# Mutating an antibody Fv against a bacterial DUF1858 domain-containing protein

Target, a bacterial DUF1858 domain-containing protein: MKITKDMVVEDVLSKYPETLDVFAKQGHCFGLLANPVARKSLAKLVTVETACKLHFIDLEKLLRELNEAVGKK

Starting Fv, with VH and VL each numbered sequentially: VH: QVQLVQSGAEVKKPGASVKVSCKASGYTFTDYWINWVRQAPRQGLEWMGMINPNDGETRYAQKFKDRVTMTRDTSTSTVYMELSSLRSEDTAVYYCARLVSLLEFNPGRSYWGQGTLVTVSS VL: DIVMTQTPLSLSVTPGQPASISCRSSESLVGEDGISLLYWYLHKPGQPPQLLIYLASFRASGVPDRFSGSGSGTDFTLKISRVEAEDVGVYYCMQLLQRPLTFGGGTKVEIK

Predicted starting complex, target first:
Amino acid sequence: MKITKDMVVEDVLSKYPETLDVFAKQGHCFGLLANPVARKSLAKLVTVETACKLHFIDLEKLLRELNEAVGKK
Amino acid sequence: QVQLVQSGAEVKKPGASVKVSCKASGYTFTDYWINWVRQAPRQGLEWMGMINPNDGETRYAQKFKDRVTMTRDTSTSTVYMELSSLRSEDTAVYYCARLVSLLEFNPGRSYWGQGTLVTVSS
Amino acid sequence: DIVMTQTPLSLSVTPGQPASISCRSSESLVGEDGISLLYWYLHKPGQPPQLLIYLASFRASGVPDRFSGSGSGTDFTLKISRVEAEDVGVYYCMQLLQRPLTFGGGTKVEIK
């Protein structure tokens, strides 16, 4: 609930730094979010939904995992 | 340098199967889905499906789901596309491709194999 | 399935003159971020397809600036400001919004 499909990826990571590990677990180039250059040039463009479509990731599953991570904090 | 190298041309009879390989190099094989796209003579490009090399998950276009099987071998960085019950309409050049992704250093690139001609004739 | 409709089916262009190719999708390709999941490819004989434009308007690496993409939502245009001999081939738009991924029918560009 705190994190929605329409939030920009960089905004999620800035507001909830603990979500980096959740993104990175997806594999695919999401590990690049730990790289400051890739993160600043790519993550500012797209929402969580668009990132999932581009990387063929299950949006509902990812949203659930992201919100579970922030709910425990 | 990213490279996708496909197996050679095949000639098949109707009803047979064909298995095309696509060997990846120059990047982390398990990080990117591999898509299969074909082009029949005088036709446009047609997406057949894709495979996630990390866990073997596949997604097939409905048109092909009963006849296509995609697999991978992580030890050789190779994906395979097998199309069964071949018909003359399946004569085409088959491509494997790593399509553009936003979450990479060079987002303006896509990588395609050289293509594999499969000819189905009686 | 999202249907991608390209026009024209072919163009015969005098070298140095502009060309314009239209692509229309049956469903909107734009998300809340304003990003349209629309791609342009050039397929030259004997070669695999070559990416020209990604996300409707961004030029792929190594693509000359005479190529430009525009549009959002359902209507997209590829423009070549001055057609050169090396630009001959079939141009395809492709959507990546949903599976199956679908291509337009293609636009053949030839030199007069």
């Amino acid at each position: 609930m705190k994190i929605t499909k329409d939030m920009v990826v960089e905004d999620v990571l800035s507001k909830y730094p603990e979500t980096l590990d959740v993104f990175a677990k997806q594999g695919h180039c999401f590990g690049l979010l730990a790289n400051p250059v890739a993160r600043k040039s790519l993550a500012k463009l797209v929402t969580v939904e668009t990132a999932c479509k581009l990387h063929f990731i299950d949006l509902e599953k990812l949203l659930r995992e992201l919100n579970e991570a922030v709910g425990k904090k | 340098q990213v490279q996708l190298v496909q197996s050679g041309a095949e000639v098949k009879k109707p009803g047979a199967s064909v298995k095309v390989s696509c060997k990846a190099s120059g990047y982390t094989f398990t990080d990117y889905w591999i898509n299969w796209v074909r082009q029949a003579p005088r036709q446009g490009l047609e997406w057949m499906g894709m495979i996630n090399p990390n866990d073997g998950e596949t997604r097939y276009a409905q048109k092909f789901k009963d006849r296509v099987t995609m697999t991978r071998d992580t030890s050789t960085s190779t994906v395979y596309m097998e199309l069964s019950s071949l018909r003359s309409e399946d004569t085409a050049v088959y491509y494997c491709a790593r399509l553009v992704s936003l979450l990479e250093f060079n987002p303006g690139r896509s990588y395609w194999g050289q293509g594999t001609l499969v000819t189905v004739s009686s | 399935d999202i249907v991608m409709t390209q026009t024209p089916l072919s163009l015969s262009v005098t070298p140095g003159q502009p060309a314009s190719i239209s692509c229309r999708s049956s469903e909107s390709l734009v998300g809340e971020d304003g990003i349209s999941l629309l791609y342009w490819y050039l397929h030259k004989p004997g070669q695999p397809p070559q990416l020209l434009i990604y996300l409707a308007s961004f030029r792929a690496s190594g693509v000359p600036d005479r190529f430009s993409g525009s549009g959002s939502g359902t209507d997209f245009t590829l423009k070549i400001s001055r057609v050169e001999a090396e630009d001959v081939g079939v141009y395809y738009c492709m959507q990546l919004l949903q599976r199956p991924l679908t291509f337009g029918g293609g636009t053949k560009v030839e030199i007069k």

All structures and binding changes here are computed predictions, not laboratory measurements.

## 1. VL D33H

Q: VL D33, in CDR-L1, touches target V46 and T47 and hydrogen-bonds to T47, its backbone and T50. What does histidine do here?

A: Predicted binding is weaker, so the starting design remains the incumbent. The mutant has no reliable pose. Histidine probably cannot reproduce the compact carboxylate's hydrogen bonds.

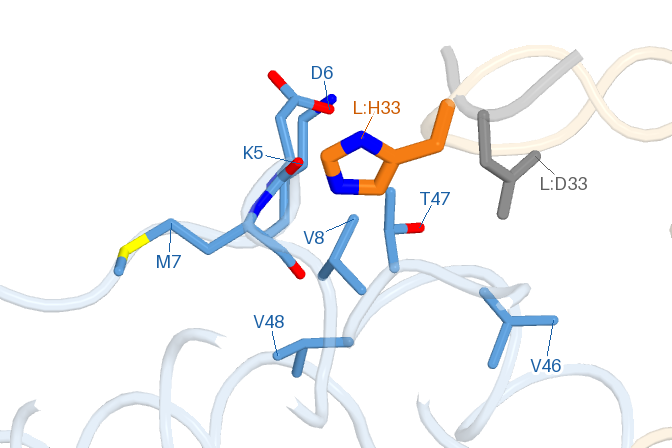
VL D33H laid onto the earlier pose near target V46 and T47, with the old side chain gray, the new one orange and target residues blue. Throughout, dashed lines are the polar contacts of just the one model drawn; the text follows the consensus of the predictions, so the two can differ.

## 2. VL L96I

Q: VL L96, in CDR-L3, rests against target L54 and F56. How does isoleucine compare?

A: Predicted binding is about the same, and the incumbent stays. Isoleucine keeps L54 but loses F56, while VL I35 gains target T50, possibly an even trade.

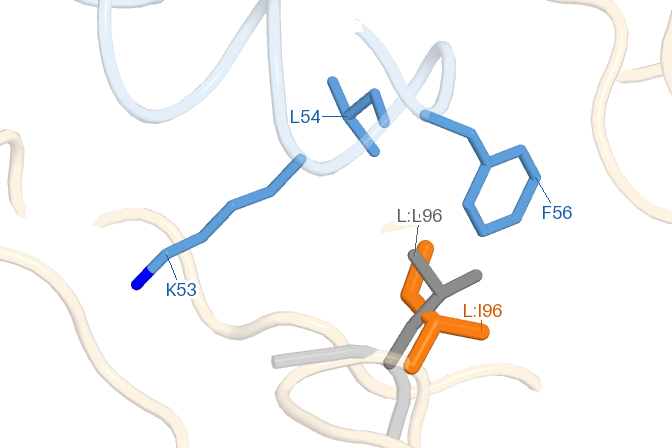
VL L96I beside target K53, L54 and F56.

## 3. VL R99T

Q: VL R99, in CDR-L3, only grazes target F56. What happens with threonine?

A: Predicted binding is stronger, making this mutant the incumbent. Threonine and VL L101 settle against F56, VL D33 packs against target T50, and the backbones of VH D31 and target H28 hydrogen-bond. Removing a long, charged side chain may let the surfaces fit more closely.

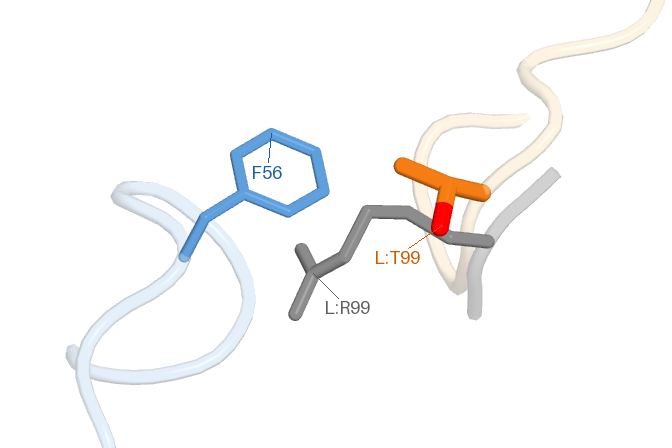
VL R99T beside target F56.

## 4. VL I35L

Q: VL I35, in CDR-L1, contacts target T50. Does changing to its isomer leucine matter?

A: The mutation weakens predicted binding. Leucine meets target L45 and V46 instead, VL T99 loses target F56, and VL E32 lies near the like-charged target D6. The different branching may shift the loop unfavorably.

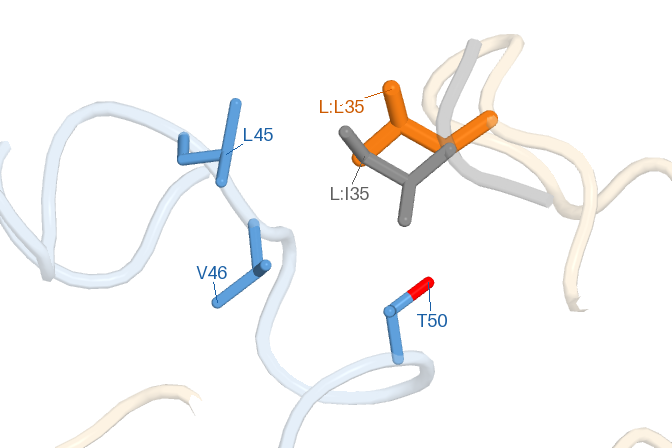
VL I35L with target L45, V46 and T50.

## 5. VL L37M

Q: VL L37, in CDR-L1, lies against target K53 and L54. How does methionine fare?

A: Predicted binding is far weaker. With no dependable pose, contacts cannot explain why, though a flexible, unbranched chain may fill this space less well.

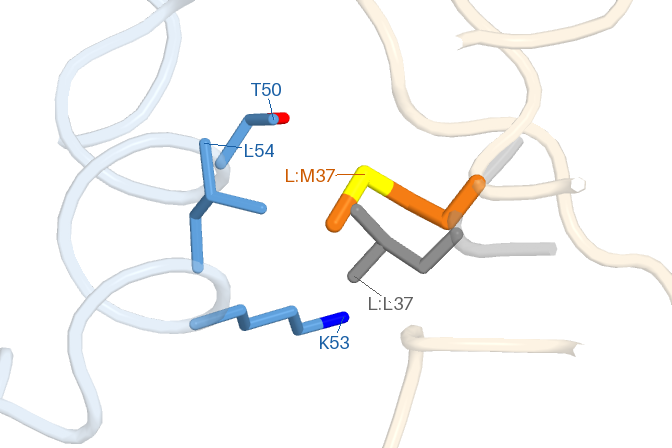
VL L37M near target T50, K53 and L54.

## 6. VH F105L

Q: VH F105, in CDR-H3, touches target L32 and N35. What if leucine replaces the ring?

A: Predicted binding hardly moves, and the incumbent holds. Leucine contacts target V37 and A38, while VH D31 loses its backbone bond to target H28. The ring seems dispensable.

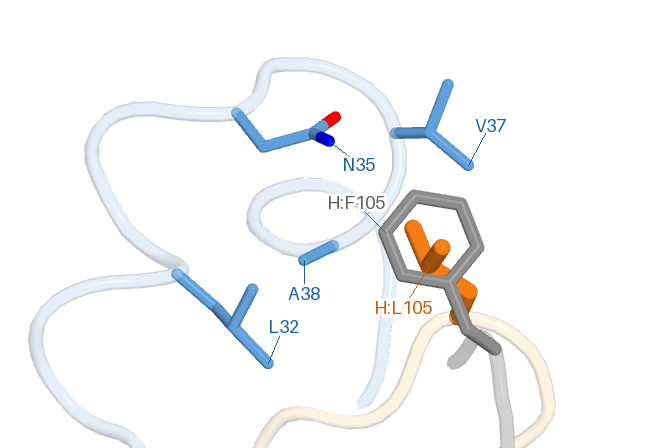
VH F105L with target L32, N35, V37 and A38.

## 7. VH F105P

Q: What if the same VH F105, against target L32 and N35, becomes proline?

A: Again predicted binding is about level, and the mutation is not kept. Proline touches target V37, and VH L103 gains target L33. The loop apparently accepts a more constrained backbone here.

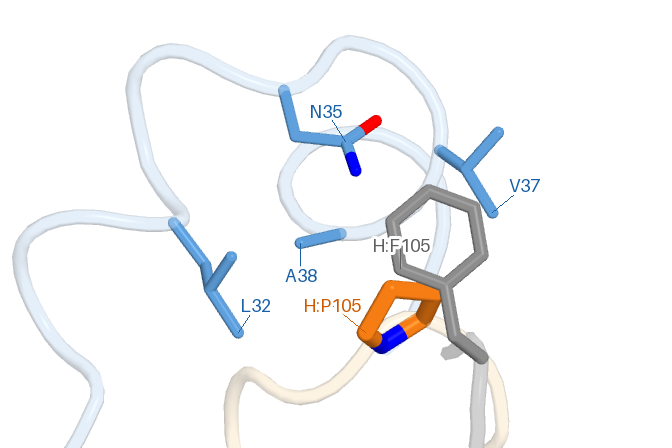
VH F105P with target L32, N35, V37 and A38.

## 8. VH E104H

Q: VH E104, in CDR-H3, sits against target A38. What does histidine change?

A: Predicted binding stays similar, leaving the incumbent in place. Histidine touches target L32 and makes a backbone hydrogen bond with S41. VH L103 gains target A43 and VL L55 gains target L42, but VL D33 stops packing against target T50. These shifts may cancel.

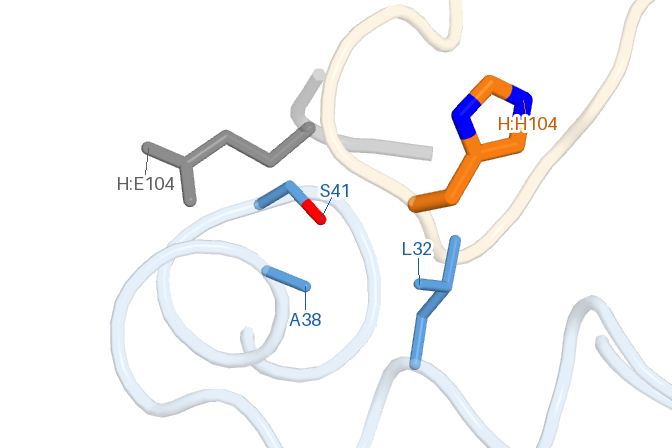
VH E104H near target L32, A38 and S41, with the old binder laid onto the new pose.

## 9. VH M50I

Q: VH M50, in CDR-H2, leans on target F56. What follows from isoleucine?

A: There is little change in predicted binding, so methionine stays. Isoleucine also reaches F56, suggesting that either hydrophobic side chain serves.

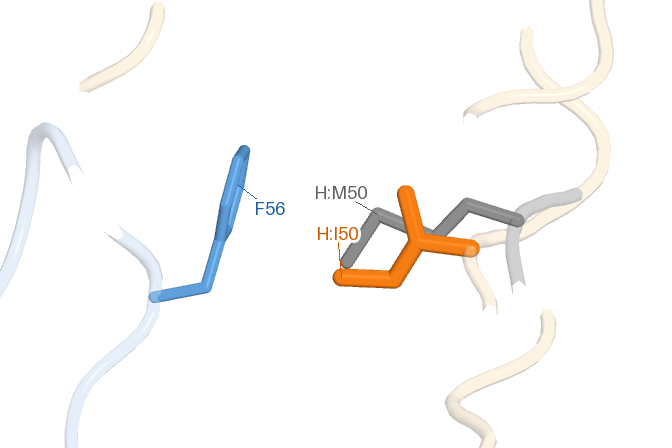
VH M50I beside target F56.

## 10. VL T99Q

Q: VL T99 contacts target F56. How does the longer glutamine compare?

A: Predicted binding is comparable, and threonine stays. Glutamine only brushes F56, and hydrogen bonds from VH D31 and VH W33 to the target backbone disappear. The earlier gain may therefore owe more to removing arginine than to touching F56.

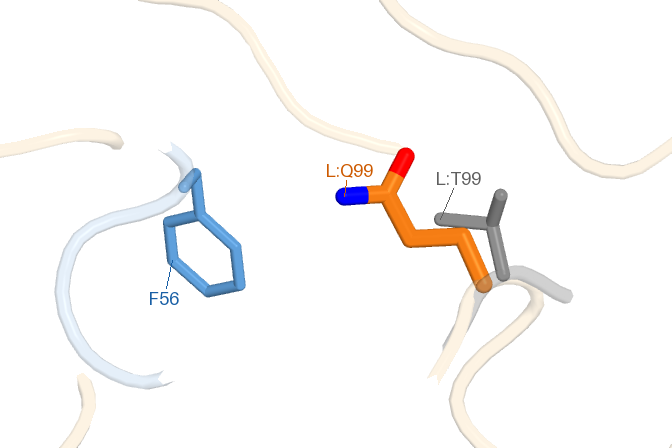
VL T99Q beside target F56.

## 11. VH W33Q

Q: VH W33, in CDR-H1, lies against target F56 and hydrogen-bonds to the backbone of target H55. What happens with glutamine?

A: Binding is predicted to be weaker. Glutamine keeps both contacts and adds target H28, to which VH N52 now hydrogen-bonds. However, VL D33 loses packing with target T50, as does VL L96 with target L54. The broad indole may support the interface in a way that extra polar contacts cannot.

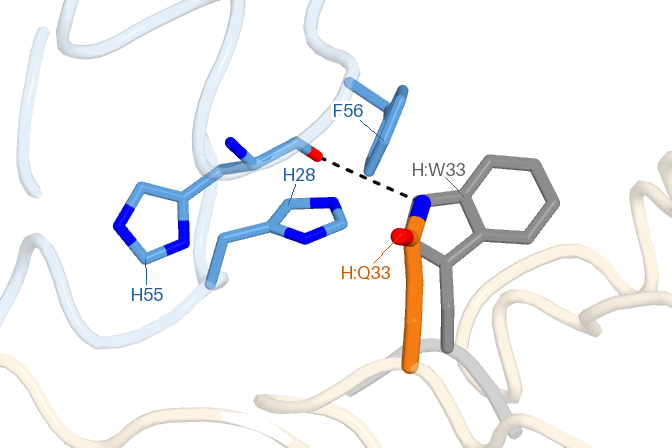
VH W33Q with target H28, H55 and F56.

## 12. VH L103F

Q: VH L103, in CDR-H3, touches target C29 and L42. What does phenylalanine do there?

A: It strengthens predicted binding, and this mutant becomes the incumbent. The ring contacts target V9, C29, F30, L33, A43, V46, A51 and H55, probably filling a largely hydrophobic pocket more completely. Next door, VH L102 gains target A51 and a backbone hydrogen bond with S41.

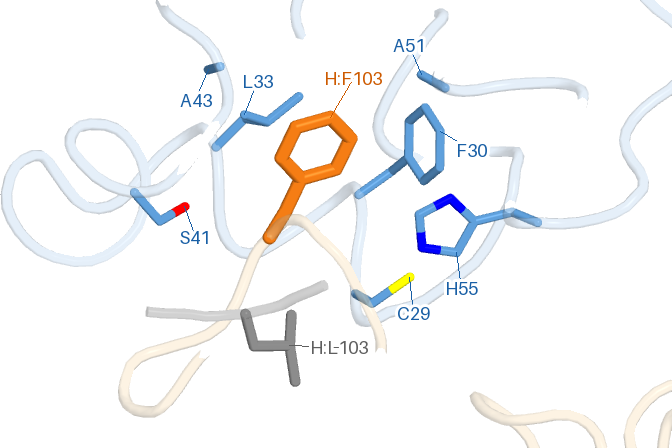
VH L103F among target C29, F30, L33, A43, A51 and H55.

## 13. VH F105P

Q: With VH F103 in place, VH F105 touches target N35, V37 and A38. What does proline do in this setting?

A: Predicted binding is stronger, and the mutation joins the incumbent. Proline makes no consistent target contact. VH D31 adds a hydrogen bond to target H28, while VH S101 and VH L102 lose theirs to target H55 and S41, so contacts offer no clear explanation. Since proline was neutral beside VH L103, it may favor a loop shape that suits VH F103.

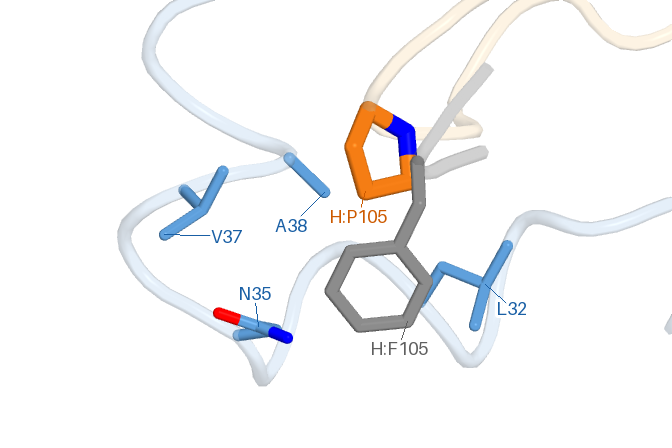
VH F105P near target L32, N35, V37 and A38.

## 14. VH L102W

Q: VH L102, in CDR-H3, contacts target L42, V46, A51, L54 and H55. How does tryptophan fare?

A: The mutant's predicted binding is far weaker. Tryptophan keeps all of these but A51, while VH F103 loses target V9 and V46. The bulky indole probably keeps its neighbor from seating fully.

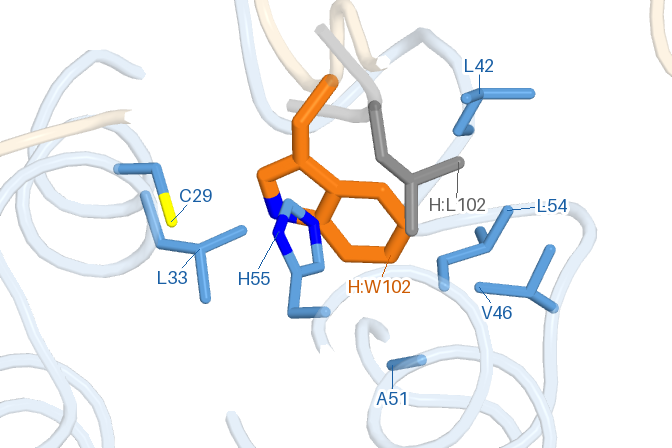
VH L102W among target L42, V46, A51, L54 and H55.

## 15. VL I35R

Q: VL I35 still rests on target T50. What is the effect of arginine?

A: Predicted binding weakens sharply, and no trustworthy pose emerges. Together with the leucine mutant, this suggests that the site prefers isoleucine's particular nonpolar shape.

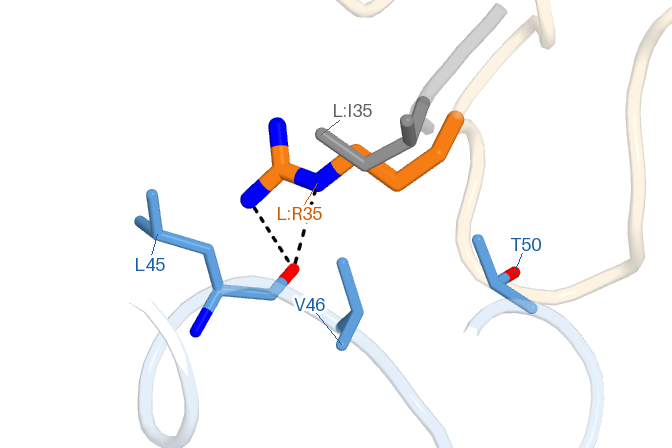
VL I35R near target L45, V46 and T50.

## 16. VH R59L

Q: VH R59, in CDR-H2, lies against target F56. What if it becomes leucine?

A: Far weaker binding is predicted, and the pose is uncertain. Leucine may lack the reach, or the cation–π attraction, that arginine can offer an aromatic ring.

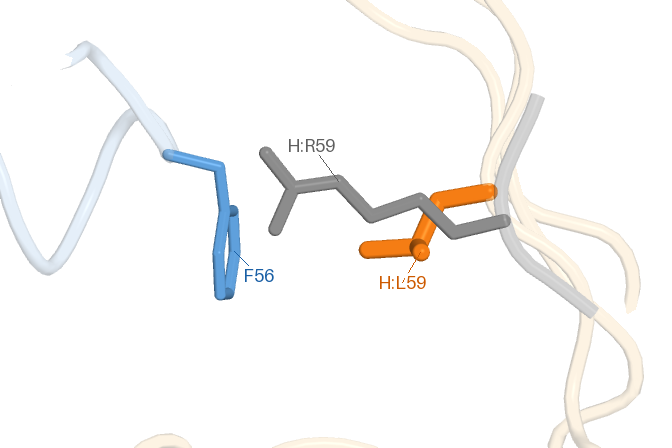
VH R59L laid onto the earlier pose beside target F56.

## 17. VL D33H

Q: VL D33 still touches target V46 and T47 and hydrogen-bonds to T47 and T50. What does histidine do in the present incumbent?

A: Predicted binding is far weaker, again without a reliable pose. Losses in both backgrounds suggest that aspartate's hydrogen bonds anchor CDR-L1.

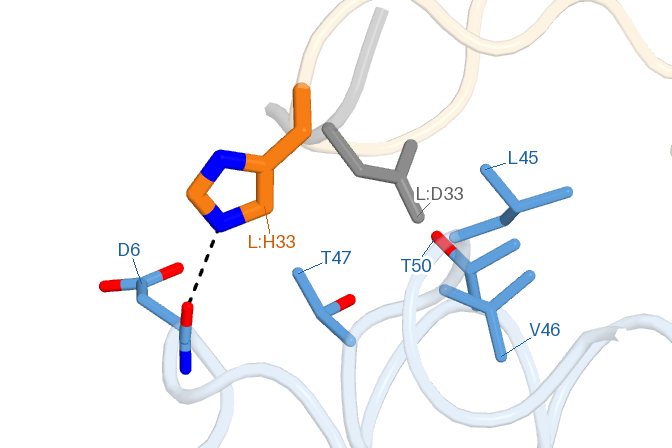
VL D33H near target D6, V46, T47 and T50.

## The final design and what the target wants

The best design carries VL R99T, VH L103F and VH F105P. Its predicted binding is far stronger than the starting design's, and its interface is modelled with moderate confidence.

Final Fv: VH: QVQLVQSGAEVKKPGASVKVSCKASGYTFTDYWINWVRQAPRQGLEWMGMINPNDGETRYAQKFKDRVTMTRDTSTSTVYMELSSLRSEDTAVYYCARLVSLFEPNPGRSYWGQGTLVTVSS VL: DIVMTQTPLSLSVTPGQPASISCRSSESLVGEDGISLLYWYLHKPGQPPQLLIYLASFRASGVPDRFSGSGSGTDFTLKISRVEAEDVGVYYCMQLLQTPLTFGGGTKVEIK

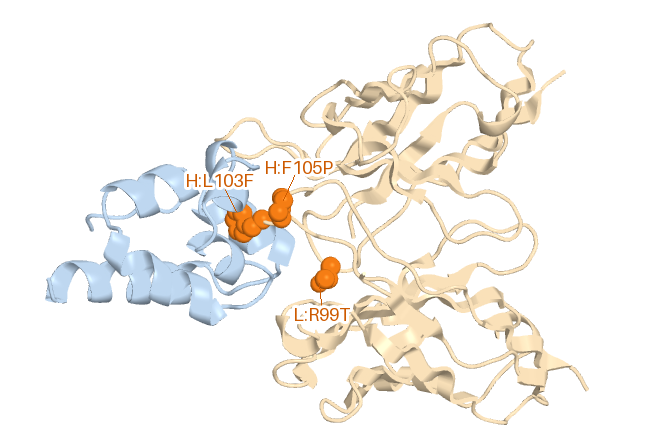
The final complex, with the target pale blue, the binder pale orange and the side chains that differ from the start as orange spheres.

The predictions favor phenylalanine at VH 103, in the pocket lined by target V9, F30, L33 and A51, beside leucine at VH 102. With that ring present, proline is favored at VH 105. In CDR-L1, they favor VL D33 hydrogen-bonding to target T47 and T50, with the branched, nonpolar VL I35 and VL L37 against target T50 and L54.

Around target F56, they favor the aromatic VH W33, the long, charged VH R59 and an uncharged residue at VL 99. VH 50, VH 104 and VL 96 tolerate the alternatives tried. The predictions argue against tryptophan's bulk at VH 102, smaller side chains at VH 33 or VH 59, histidine at VL 33, and even conservative swaps at VL 35 and VL 37.